# Nanobody design against a polymerase beta nucleotidyltransferase domain

The target is a polymerase beta nucleotidyltransferase domain-containing protein from Lachnospiraceae.

Target sequence: MRTMQLSELQLPERFAKKLRQDMTYLLSYKDIEIKQIILFGSCARGDCKVTSDLDILLITKESIQRQIRGDIASELEEELDQVRTDVVFYSEPIFEQSDSLFIKQVRKDGIIIYNQEGDGGEYHATK

Starting nanobody, numbered sequentially along the chain: EVQLVESGGGVVQPGGSLRLSCVASRITDSLILMAWYRQTPGNQRDWLATIRGSGRTDYADSVKGRFTVSRDNAKNTVYLQMNSLRPEDTALYYCRDDLEGYWGQGTLVTVSS

Nothing here was measured in a lab: every structure and every outcome is a computational prediction.

## 1. S30N + L33F + G53S

This variant is expected to be a far weaker binder, and the starting design stays. Beforehand, Leu33 in CDR1 packs against the target's Tyr114, while Ser30 (CDR1) grazes target Thr24 and Gly53 (CDR2) grazes target Leu27 and Ser28. The larger side chains may crowd this surface, but the variant has no reliable pose to check.

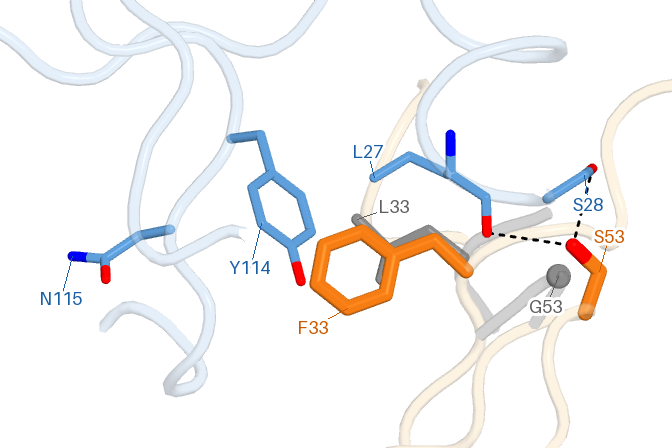
L33F and G53S near target Leu27, Ser28 and Tyr114, with old side chains gray, new ones orange and target residues blue. Throughout, dashed lines are the polar contacts of just the one model drawn; the text counts only contacts that most of the models share.

## 2. R52L + D58E + Y102G

These substitutions bring a predicted gain and are carried forward. In CDR2, Leu52 packs on target Tyr114, replacing the arginine's hydrogen bonds to that residue and the Gln116 backbone. The longer Glu58 packs on target Gln116, which aspartate only brushed, and hydrogen-bonds to Tyr114 and the Glu117 backbone. In CDR3, Gly102 gives up the tyrosine's contact with target Ser7. The pose shifts, bringing the binder's Arg56 and Thr57 against target Tyr123 and Glu122, respectively.

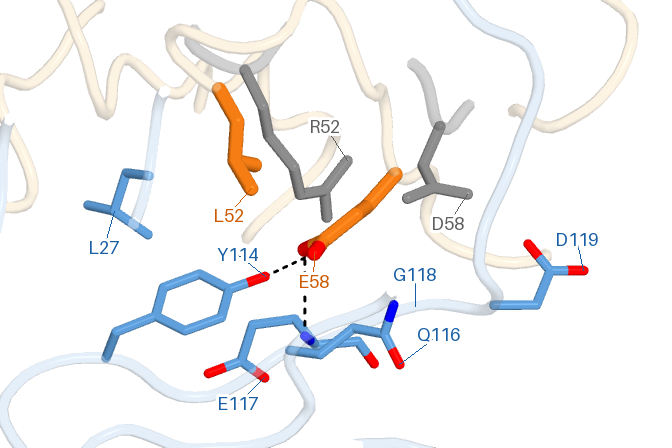
D58E and R52L beside target Tyr114, Gln116 and Glu117.

## 3. R56F + T57S + E58M

Rewriting this stretch of CDR2 is expected to hurt badly, so variant 2 remains the best design so far. Phe56 cannot keep the arginine's salt bridge to target Glu33, and Met58 cannot match the glutamate's hydrogen bonds. Ser57 trims a threonine that packs on target His124. Lost polar pairing is a plausible cause, though no dependable pose emerges.

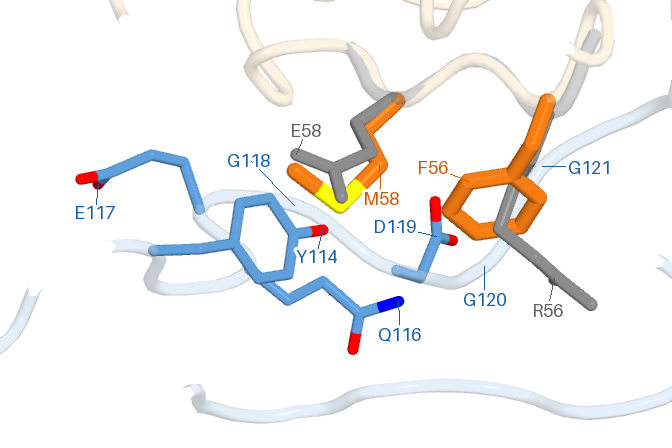
R56F and E58M overlaid on the earlier design's pose, near target Tyr114, Gln116 and Glu117.

## 4. L52R + E58D

Restoring these starting residues leaves predicted binding about level, and the variant is not kept. Arg52 adds a hydrogen bond to its packing on target Tyr114. Asp58 trades the glutamate's hydrogen bonds for one to target Gln116, and sits near the like-charged Glu33. The pose shifts, losing contacts with target Glu122 and Tyr123 but gaining some with Asp119. Only Y102G now differs from the start, which suggests it supplies much of variant 2's gain, although the contacts do not show how.

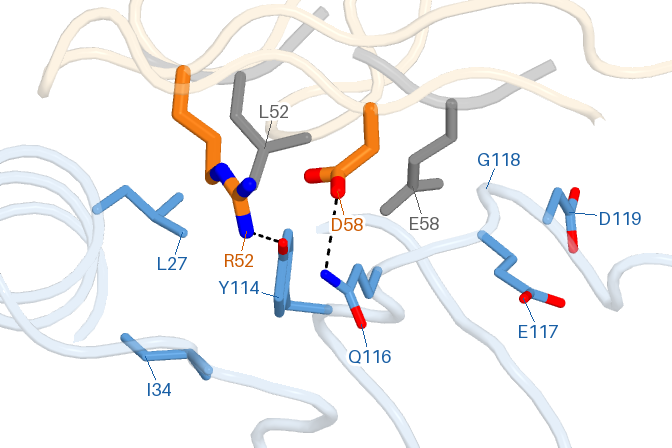
E58D and L52R beside target Tyr114, Gln116 and Asp119.

## 5. L33Y

This variant is expected to be a stronger binder and becomes the best design so far. Tyr33 keeps the leucine's packing on target Leu27 and Tyr114 and adds a hydrogen bond to the Asn115 backbone. A ring with a polar tip seems to suit this hydrophobic patch beside an exposed backbone. The pose also moves: the binder's framework Tyr37 engages target Asp119, Glu58 approaches target Glu33, and contacts with target Glu122 and Tyr123 are lost.

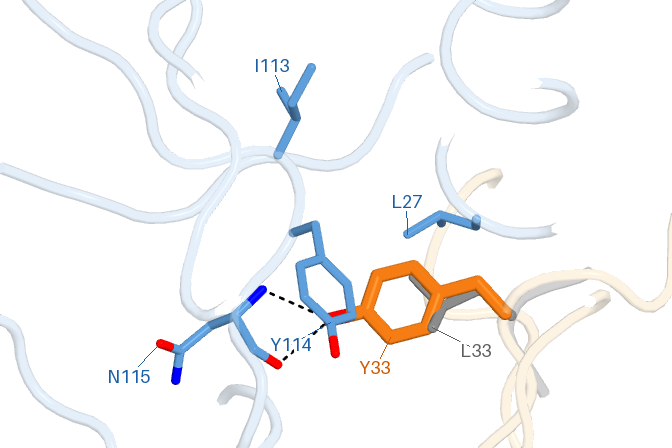
L33Y among target Leu27, Ile113, Tyr114 and Asn115.

## 6. S54R + E58R + L99F

The result is a large predicted loss, and variant 5 stays. Ser54 in CDR2 and Leu99 in CDR3 normally make backbone hydrogen bonds to target Leu27 and Leu6, respectively, and Leu99 also packs on Leu6 and Met23. Added bulk could disturb either anchor. Arg58 might relieve repulsion from target Glu33, but with no trustworthy pose, the effects cannot be separated.

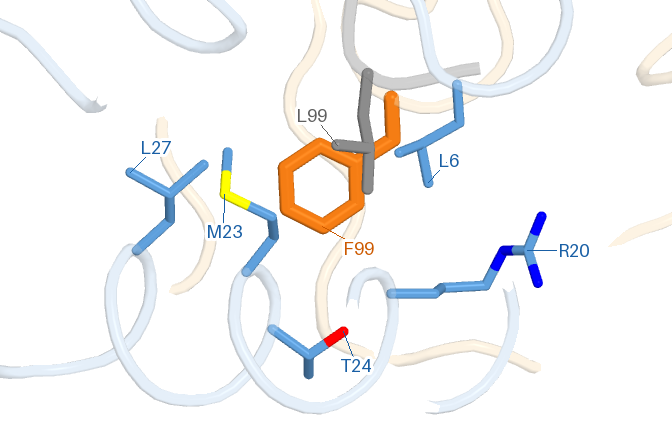
L99F overlaid on the earlier design's pose, near target Leu6, Met23 and Leu27.

## 7. T50N + L99Y + E100Y

This combination is expected to bind much more weakly and is set aside. Thr50 in CDR2 only skims target Gln116, whereas CDR3's Leu99 packs on target Leu6 and Met23 and Glu100 forms a salt bridge with target Arg20. The tyrosines add bulk and remove a charge, either of which might explain why the complex becomes uncertain.

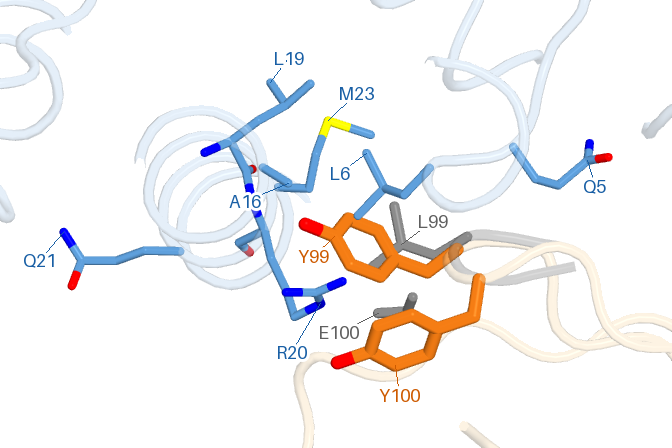
L99Y and E100Y overlaid on the earlier design's pose, near target Leu6, Arg20 and Met23.

## 8. I32L + L52R + E100Y

A steep predicted loss leaves variant 5 in place. Leu32 reshapes a CDR1 side chain that packs on target Thr24 and Leu27, Arg52 puts a charge beside target Tyr114, and Tyr100 forfeits the salt bridge to target Arg20. Arg52 was tolerated in variant 4, so the others are likelier causes, but there is no credible pose to inspect.

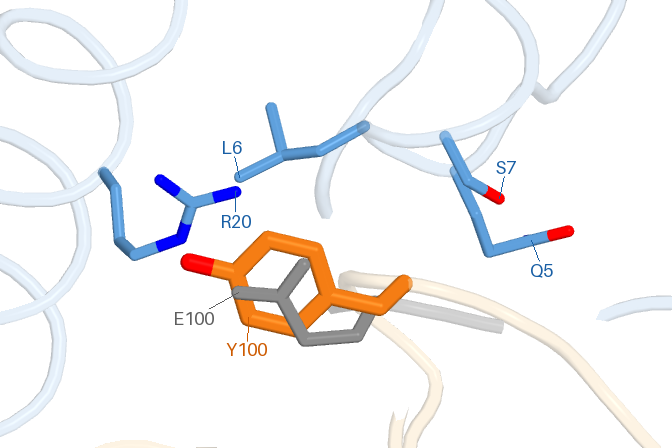
E100Y overlaid on the earlier design's pose, near target Leu6, Ser7 and Arg20.

## 9. I32V

Predicted binding is essentially unchanged, and the substitution is not adopted. Valine is a carbon shorter than isoleucine but shares its branching near the backbone, and it still packs on the target's helical Thr24 and Leu27. Elsewhere, the binder's Tyr37 loses its hydrogen bond to the backbone of target Asp119.

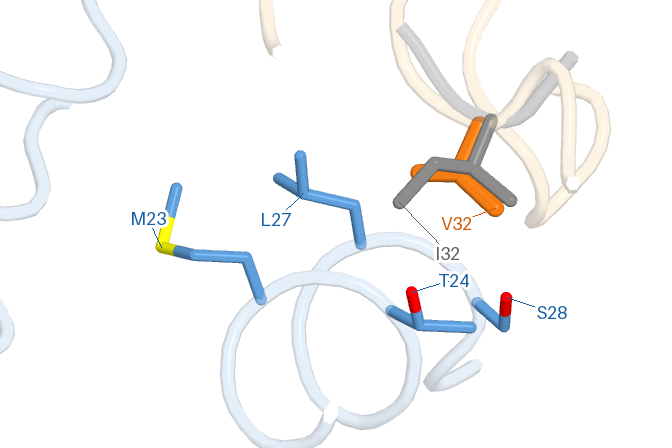
I32V against target Thr24 and Leu27.

## 10. D98N

This substitution is expected to be neutral, so variant 5 stays. Asp98 in CDR3 lightly touches target Gln5 and Asp119, and the uncharged asparagine brushes only Gln5. The binder's Trp103 gains packing on target Tyr123, while Tyr37 loses its hydrogen bond to target Asp119.

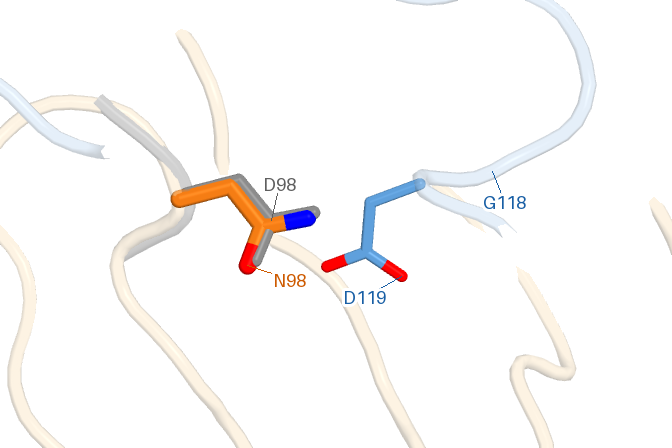
D98N near target Gly118 and Asp119.

## 11. Y33H + R56F + G101P

The variant is expected to be a much weaker binder and is dropped. His33 is shorter than the tyrosine that reaches the backbone of target Asn115, and Phe56 removes the salt bridge to target Glu33. Pro101 restricts CDR3 where glycine barely meets target Gln5. Any of these could matter, and the pose is too uncertain to say which.

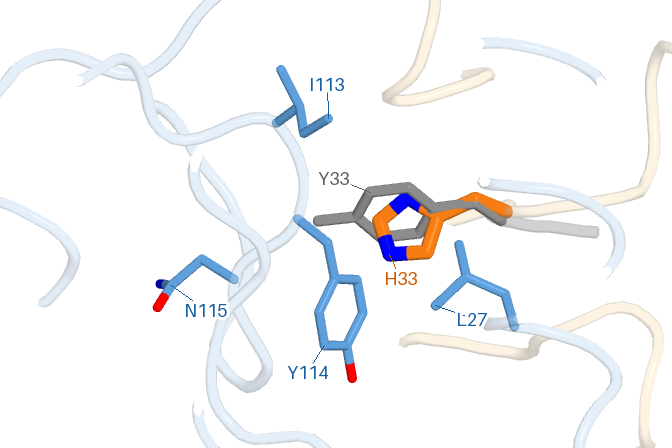
Y33H overlaid on the earlier design's pose, near target Leu27, Tyr114 and Asn115.

## 12. L99I

This single substitution is expected to hurt severely and is not kept. Like leucine, Ile99 packs on target Leu6 and Met23 and keeps the backbone hydrogen bond to Leu6, so its own contacts do not explain the loss. The pose shifts, however: framework Tyr37 and Trp47 come away from target Asp119 and Gly118, while Glu58 gains a hydrogen bond to the target's Glu117 backbone. Side-chain shape at position 99 may help set how the whole nanobody sits.

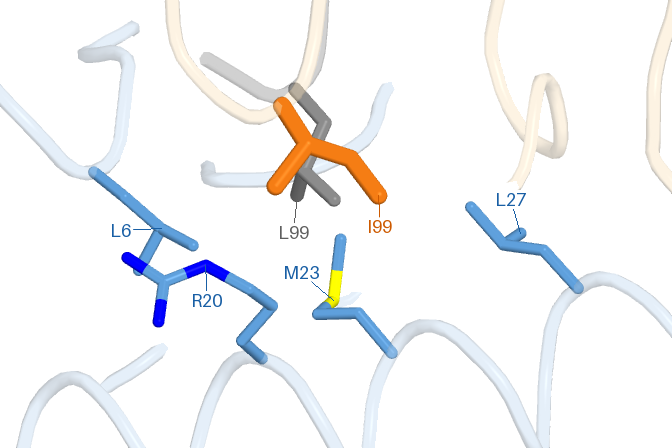
L99I among target Leu6, Arg20, Met23 and Leu27.

## 13. S54V + R56V + R96L

These substitutions give a large predicted loss, and variant 5 holds. Val56 removes the salt bridge to target Glu33, and Leu96 in CDR3 removes another to target Asp119, along with a hydrogen bond to Gln5. Val54 enlarges the serine lying against target Ser28. No reliable pose results, possibly because hydrophobic side chains leave these acidic partners unpaired.

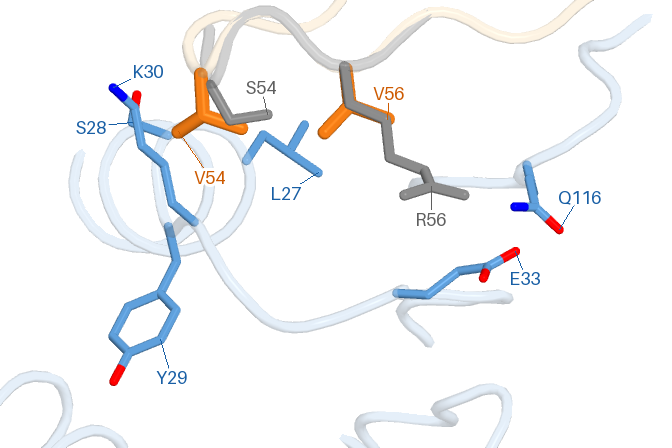
S54V and R56V overlaid on the earlier design's pose, near target Ser28, Lys30 and Glu33.

## 14. Y33L + E100Y

This pair is expected to be a weaker binder and is not carried forward. Leu33 still packs on target Leu27 and Tyr114 but loses the hydrogen bond to Asn115. Tyr100 packs on target Leu6 and Arg20 and keeps the backbone hydrogen bond to Ser7, without the glutamate's salt bridge. Undoing variant 5's gain could account for the drop, so the cost of Tyr100 itself remains unclear.

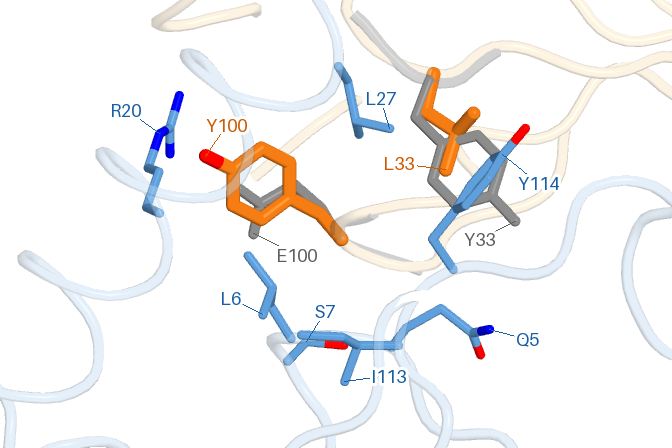
E100Y and Y33L near target Leu6, Arg20, Leu27 and Tyr114.

## 15. T50Q + S54L

The predicted loss is large, and variant 5 remains the best design so far. Gln50 gains hydrogen bonds to the backbone of target Asn115 and Gln116, which threonine does not make. Leu54 packs on target Ser28 and Lys30, but the binder's positions 53 and 54 both lose their backbone hydrogen bonds to target Leu27. The binder's Ile32 also leaves Leu27, and Tyr37 loses its bond to target Asp119. Leucine may push CDR2 off the helix, though it is not tested alone.

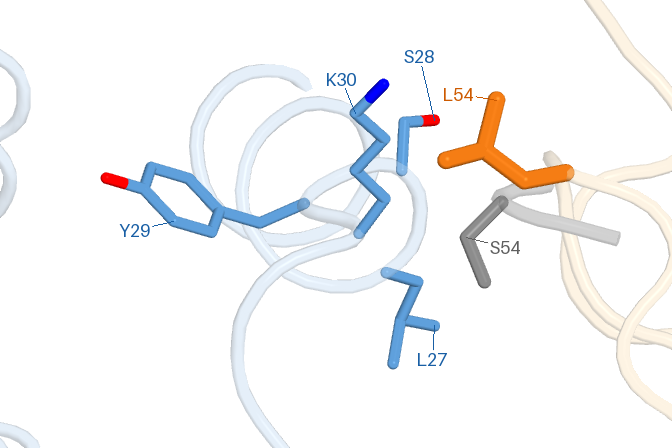
S54L beside target Leu27, Ser28 and Lys30.

## 16. I32V + D98N

Together these substitutions are expected to help, and both are kept, although neither gave a gain alone. Val32 preserves the packing on target Thr24 and Leu27, and Asn98 only grazes target Gln5. The binder's Tyr37 again loses its bond to target Asp119. Removing a negative charge near Asp119 may contribute, but the contacts do not explain why the pair is needed.

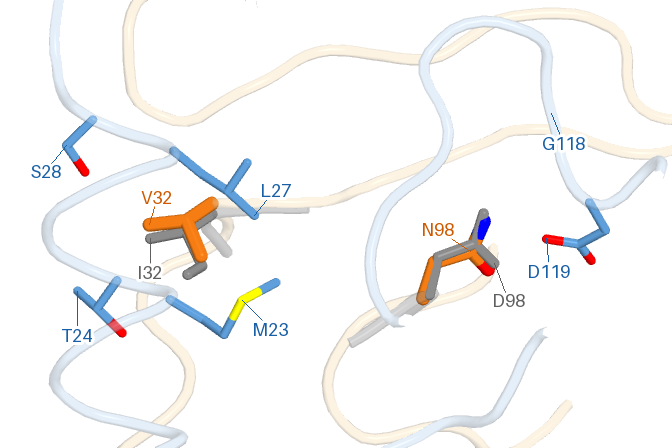
I32V and D98N near target Thr24, Leu27 and Asp119.

## The final design

Variant 16 is the best overall. It carries I32V + L33Y + R52L + D58E + D98N + Y102G, has a confidently modelled interface, and is expected to be a far stronger binder than the start.

Final sequence: EVQLVESGGGVVQPGGSLRLSCVASRITDSLVYMAWYRQTPGNQRDWLATILGSGRTEYADSVKGRFTVSRDNAKNTVYLQMNSLRPEDTALYYCRDNLEGGWGQGTLVTVSS

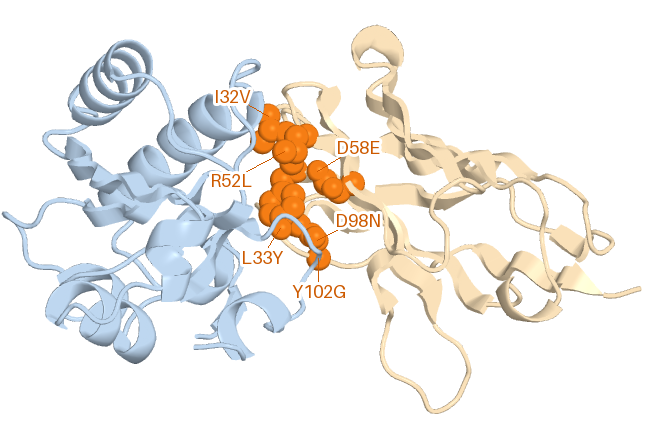
The final complex, with the target pale blue, the binder pale orange and side chains that differ from the start as orange spheres.

## What this target wants

The predictions favor close hydrophobic packing with polar anchors around it. Binder position 99 prefers leucine against target Leu6 and Met23, and even isoleucine is a large predicted loss. Position 33 prefers tyrosine, which covers target Leu27 and Tyr114 and reaches the Asn115 backbone. Valine or isoleucine at 32 suits target Thr24 and Leu27.

The predictions also favor keeping the small Gly53 and Ser54, whose backbones bond to target Leu27, and the salt bridges from Arg56 to target Glu33 and Glu100 to target Arg20. Arg96, which bonds to target Gln5, is worth keeping too. These five positions were changed only in combinations, so their individual importance is inferred.

Positions 52 and 58 allow more choice, with Leu52 and Glu58 faring about as well as Arg52 and Asp58. Gly102 appears helpful, as does Asn98 when paired with Val32. The changes to avoid are added bulk at 53 and 54, reshaping at 99, and hydrophobic replacements for the charged anchors.